The surface this antibody Fv covered, on an HD domain-containing protein from Traorella, was a patch of helices and two short loops, with hydrophobic side chains lying among charged ones.

Target sequence: MKRLERVKSDIFKLYDTIENDFNRQLCRNHHLNVYHEIEKLTDNECLHIAALLHDIGTYLGFRGKHALTSAKFAKEFLEKYHCFNDEELKLIYDVIALHSNKDKVDFYEAELLKQADMNAHHLEDLW

Starting design: VH: EVQLVESGGGLVRPGRSLRLSCTVSGFTSKIFYLSWVRQAPGKGLEWISFIISFLKFETKEYAASVKGRFTISRDDSKNIAYLQMNSLKTEDTAVYYCTRIGNLYSGKKITYGMDVWGQGTTVTVSS VL: DIQMTQSPSSLSASVGDRVTITCRTSQDIEDDLAWYQQKPGKAPKLLIFDADNLHTGVPSRFSGSGSGTVFTLTISSLQPEDFAAYYCQQQFDIIYTFGQGTRLEIK

All structures and outcomes here are a model's predictions, unverified by experiment. Numbering is sequential along each chain. Binder residues carry a VH or VL label, and unlabelled residues are the target's.

At the start, VH CDR2 lay against the helices, while VH CDR3 and the VL loops met the stretch from Y59 to G64. Each step mutated the baseline, the best design so far.

With VH Y33->P + VH T111->I introduced, predicted affinity fell sharply. The proline still touched F62, and the isoleucine leaned more fully on R63, but contacts with D10 and I18 disappeared elsewhere. Proline may have distorted its loop, though the contacts alone did not explain so large a drop.

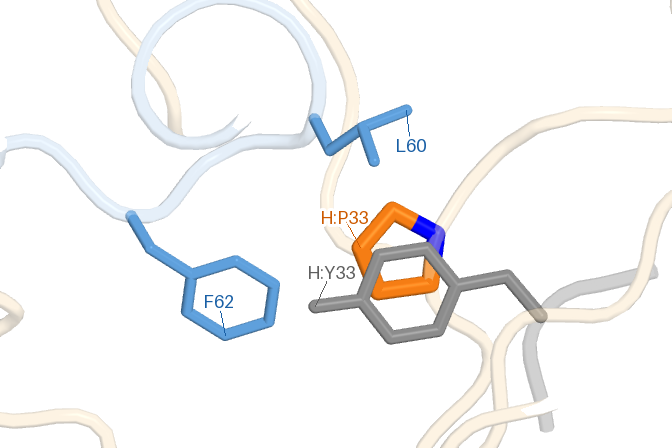
VH Y33->P beside L60 and F62, with the old side chain gray, the new one orange and target residues blue. Throughout, dashed lines are the polar contacts of just the one model drawn; the text goes by what most predictions agree on, which may be fewer bonds.

The VH I110->L + VH M114->F variant was predicted to bind about as strongly as the baseline, and was not kept. Leucine reproduced isoleucine's packing against I18, N23 and Y59 and its backbone hydrogen bond to R63. VH position 114 made no lasting target contact with either side chain.

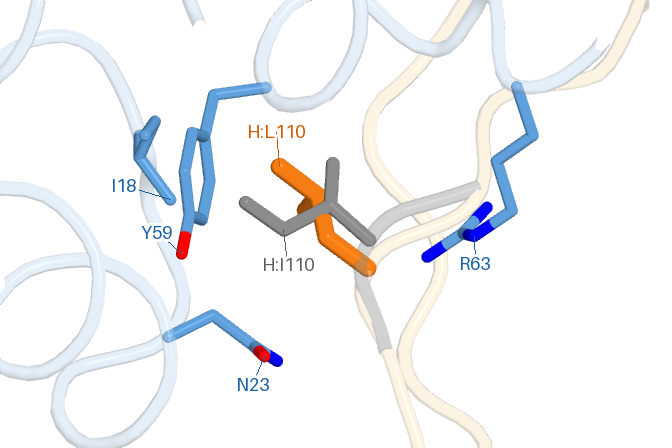
VH I110->L with I18, N23, Y59 and R63.

When VH F57->R + VL I94->K were made, the binder was predicted to bind far worse. The phenylalanine had rested against L60, F73, E76 and F77, and the isoleucine against F62, T69 and K72. No reliable pose emerged, plausibly because two positive charges suited this largely hydrophobic patch poorly.

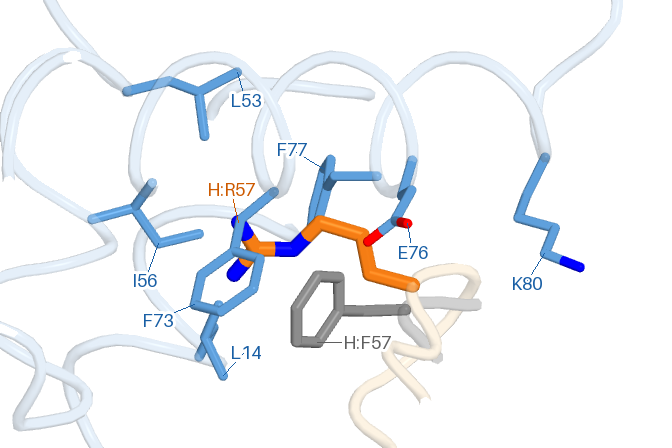
VH F57->R, laid onto the earlier pose, near L14, F73, E76 and F77.

With VH Y33->I + VH I110->N, computed affinity fell. VH position 33 lost F62, while the asparagine only grazed N23, giving up I18, Y59 and the backbone bond to R63. The binder shifted, perhaps for want of that hydrophobic packing.

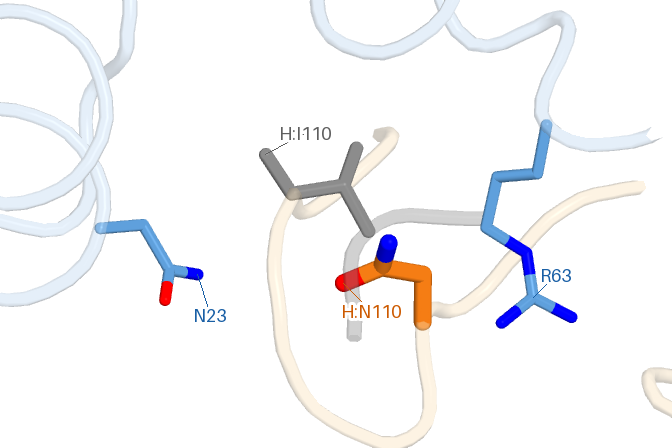
VH I110->N near N23 and R63, with the old binder laid onto the new pose.

The VH T59->D + VL E30->D variant was predicted to bind less strongly. The threonine had hydrogen-bonded to K72 and E76 and touched F73; aspartate kept none of this in a shifted pose, possibly repelled by E76. VL position 30 lost only a glancing contact with R63.

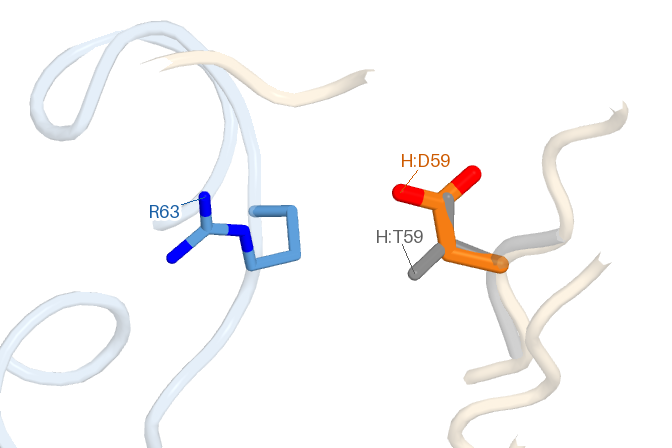
VH T59->D near R63, with the old binder laid onto the new pose.

Given VH F54->L + VH K109->Q, the binder was expected to bind much worse. Leucine retained L14 and T17 but no longer reached K13. Glutamine removed a positive charge beside R63, but also the packing there, and the pose moved. Any relief from repulsion apparently failed to offset the losses.

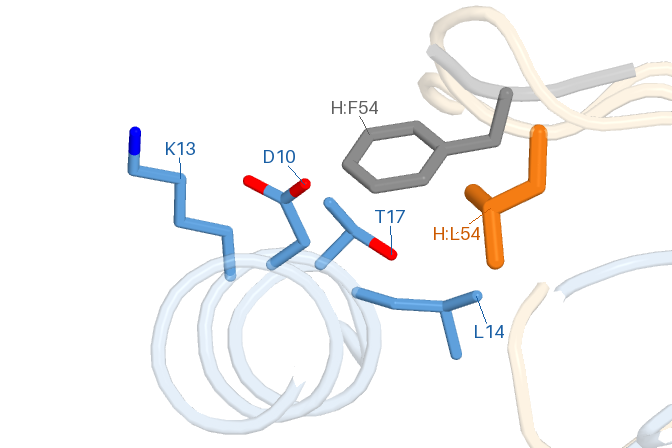
VH F54->L with D10, K13, L14 and T17.

With VH L55->D + VH I110->T in place, modelled affinity dropped steeply. Aspartate exchanged contact with D10 for a salt bridge to K80, while the smaller threonine lost I18 and the backbone bond to R63. New polar contacts in the shifted pose seemingly could not compensate.

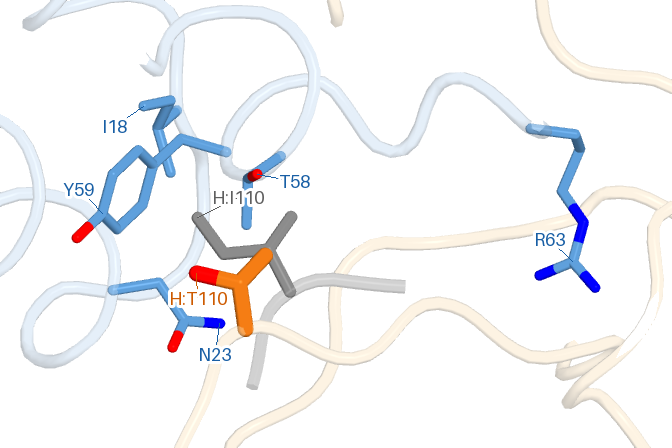
VH I110->T with I18, N23, Y59 and R63.

The VH I31->Y + VH L55->Y variant was expected to bind far less strongly. The original side chains had sat against T17 and D10, respectively. Two bulky rings may have crowded that helix, but the model could not place the variant reliably enough to tell.

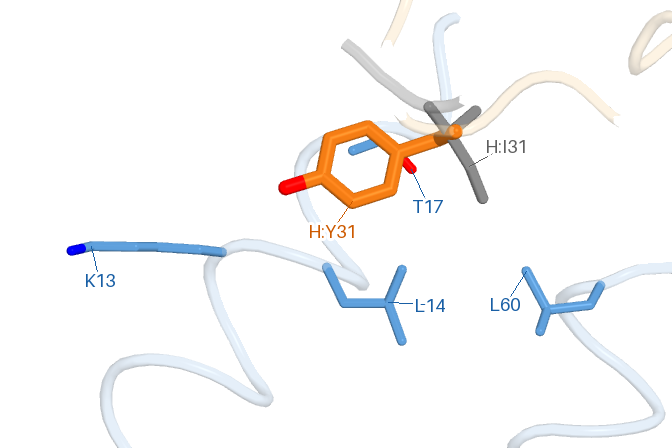
VH I31->Y, laid onto the earlier pose, near K13, L14, T17 and L60.

When VL D32->E + VL I94->W were made, predicted binding was far worse. The aspartate had paired with R63, and the isoleucine had fitted against F62, T69 and K72. Both replacements were larger, which suggested crowding, although again there was no dependable pose to inspect.

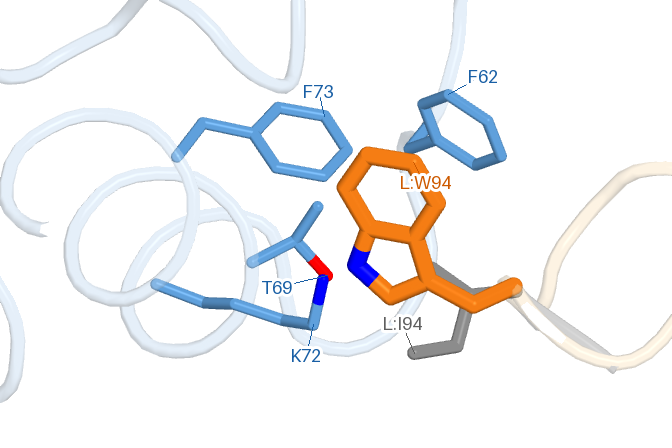
VL I94->W, laid onto the earlier pose, near F62, T69, K72 and F73.

With VH I110->L + VL D32->L introduced, predicted affinity rose, and this became the baseline. VH L110 preserved the old contacts, while VL L32 packed against R63 in place of a salt bridge, and VH Y33 gained a hydrogen bond to the L60 backbone. Arginine offers nonpolar surface as well as charge. Since VH L110 had appeared in a neutral pair, the VL mutation seemed the likelier contributor, though it was never tested alone.

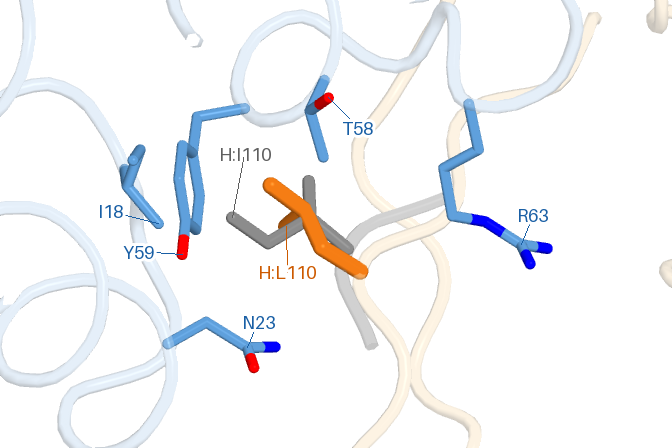
VH I110->L among I18, N23, T58, Y59 and R63.

The VH Y33->I + VH K108->T variant was predicted to bind about as strongly, and was set aside. Threonine maintained lysine's contact with F22. Isoleucine lost both F62 and the bond to L60, suggesting that the tyrosine was dispensable in this baseline.

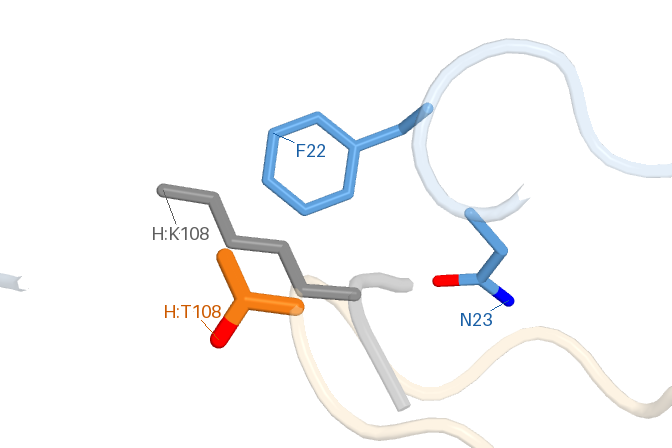
VH K108->T beside F22 and N23.

Given VH Y33->R + VL F92->Y, the binder was expected to bind better, and both mutations were carried forward. Arginine, a long hydrogen-bond donor, reached the backbone of Y59 as well as L60, trading packing on F62 for L60. VL Y92 lost the phenylalanine's contacts with G64 and K65. The extra backbone bonding may have helped, but the two effects were not separated.

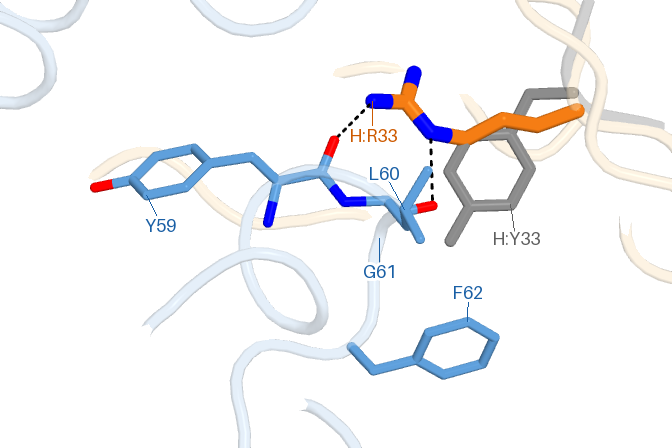
VH Y33->R with Y59, L60, G61 and F62.

With VH N103->Q + VH Y112->N added, computed affinity rose, giving a new baseline. Tyrosine had simply rested on G61, whereas asparagine also hydrogen-bonded to the L60 and G61 backbone. A small amide plausibly suited this exposed main chain. VH position 103 only brushed the target before and after, though a contribution could not be excluded.

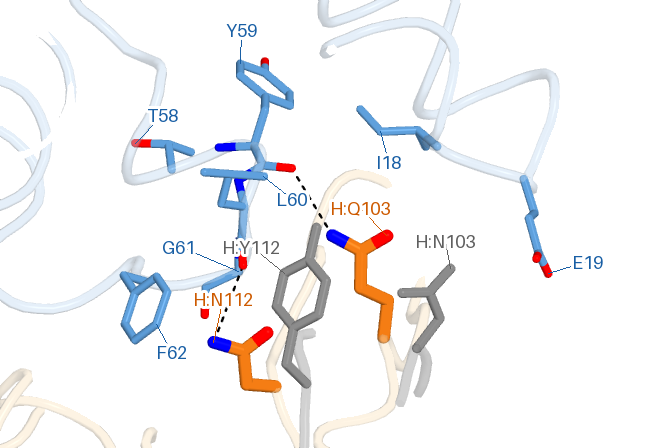
VH Y112->N + VH N103->Q with I18, E19 and the stretch from T58 to F62.

The VH Y105->P + VH N112->F variant was expected to bind less strongly. Proline abandoned tyrosine's packing against I18, N20 and N23 and its bond to the E19 backbone. Phenylalanine touched L60 and G61, but its ring could not supply asparagine's hydrogen bonds.

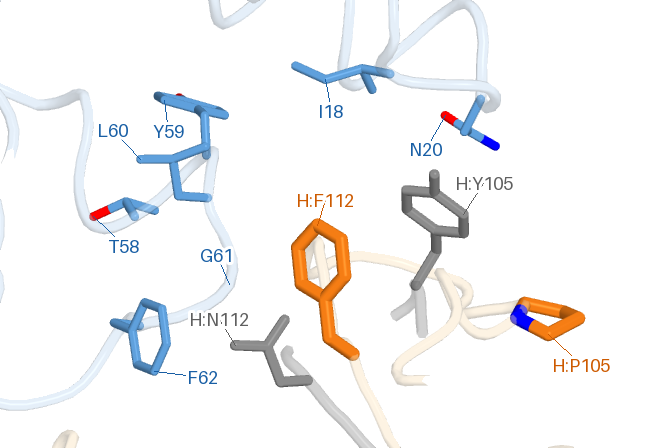
VH N112->F + VH Y105->P with I18, N20, L60 and G61.

When VH Y105->P + VH K109->G were made, the binder was predicted to bind about equally well, so the baseline stayed. Proline kept only N20. Glycine gave up most contact with R63 but removed the neighbouring like charge, which may have balanced the losses. Proline's tolerance here hinted that VH N112->F had been the costlier mutation in the previous step.

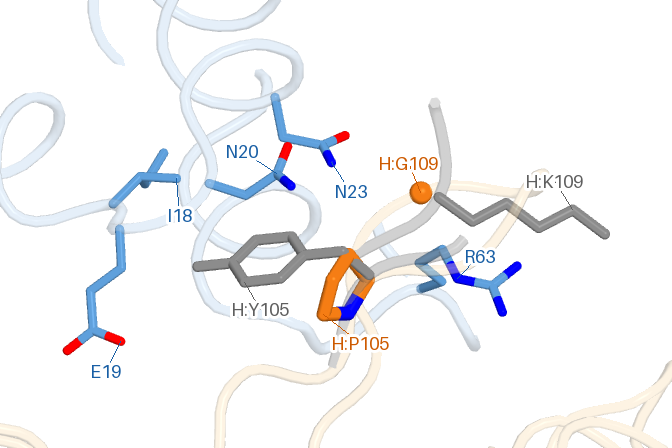
VH Y105->P + VH K109->G with I18, E19, N20, N23 and R63.

With VH N112->D + VL L32->I introduced, modelled affinity fell. Isoleucine lay against R63 as leucine had. Aspartate kept a hydrogen bond to G61 but lost the one to L60, perhaps because its side chain could not donate to a backbone carbonyl.

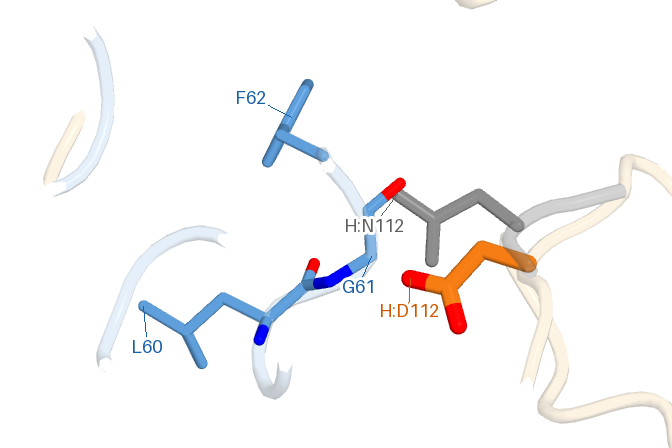
VH N112->D beside L60, G61 and F62.

The best design therefore carried VH Y33->R + VH N103->Q + VH I110->L + VH Y112->N + VL D32->L + VL F92->Y. It was predicted to bind far better than the start, with a confidently modelled interface.

Final design: VH: EVQLVESGGGLVRPGRSLRLSCTVSGFTSKIFRLSWVRQAPGKGLEWISFIISFLKFETKEYAASVKGRFTISRDDSKNIAYLQMNSLKTEDTAVYYCTRIGQLYSGKKLTNGMDVWGQGTTVTVSS VL: DIQMTQSPSSLSASVGDRVTITCRTSQDIEDLLAWYQQKPGKAPKLLIFDADNLHTGVPSRFSGSGSGTVFTLTISSLQPEDFAAYYCQQQYDIIYTFGQGTRLEIK

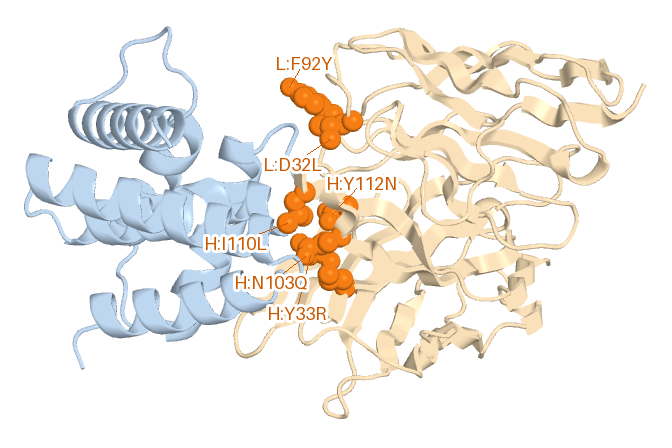
The final complex, with the target pale blue, the binder pale orange and side chains that differ from the start as orange spheres.

Overall, the predictions favored a hydrophobic core: VH F54 and VH F57 against the helices, VH I31 on T17, and VH F50, VH I52, VL I94 and VL Y96 around F62. Beside it, VH T59 bonded to K72 and E76, and VH E61 paired with K72. VH position 110 suited leucine or isoleucine against I18.

They also favored hydrogen-bond donors, VH R33 and VH N112, facing the L60 and G61 backbone. In the final model, R63 took packing from VL L32 and salt bridges from VL D31 and VL D50, while VL Y92 and VL D93 met K65.

The changes to avoid, with the caveat that all were tried in pairs, were charge or extra bulk in the hydrophobic core, a smaller side chain at VH position 54, acid at VH position 59, proline at VH position 33, polar residues at VH position 110, and loss of the donor at VH position 112.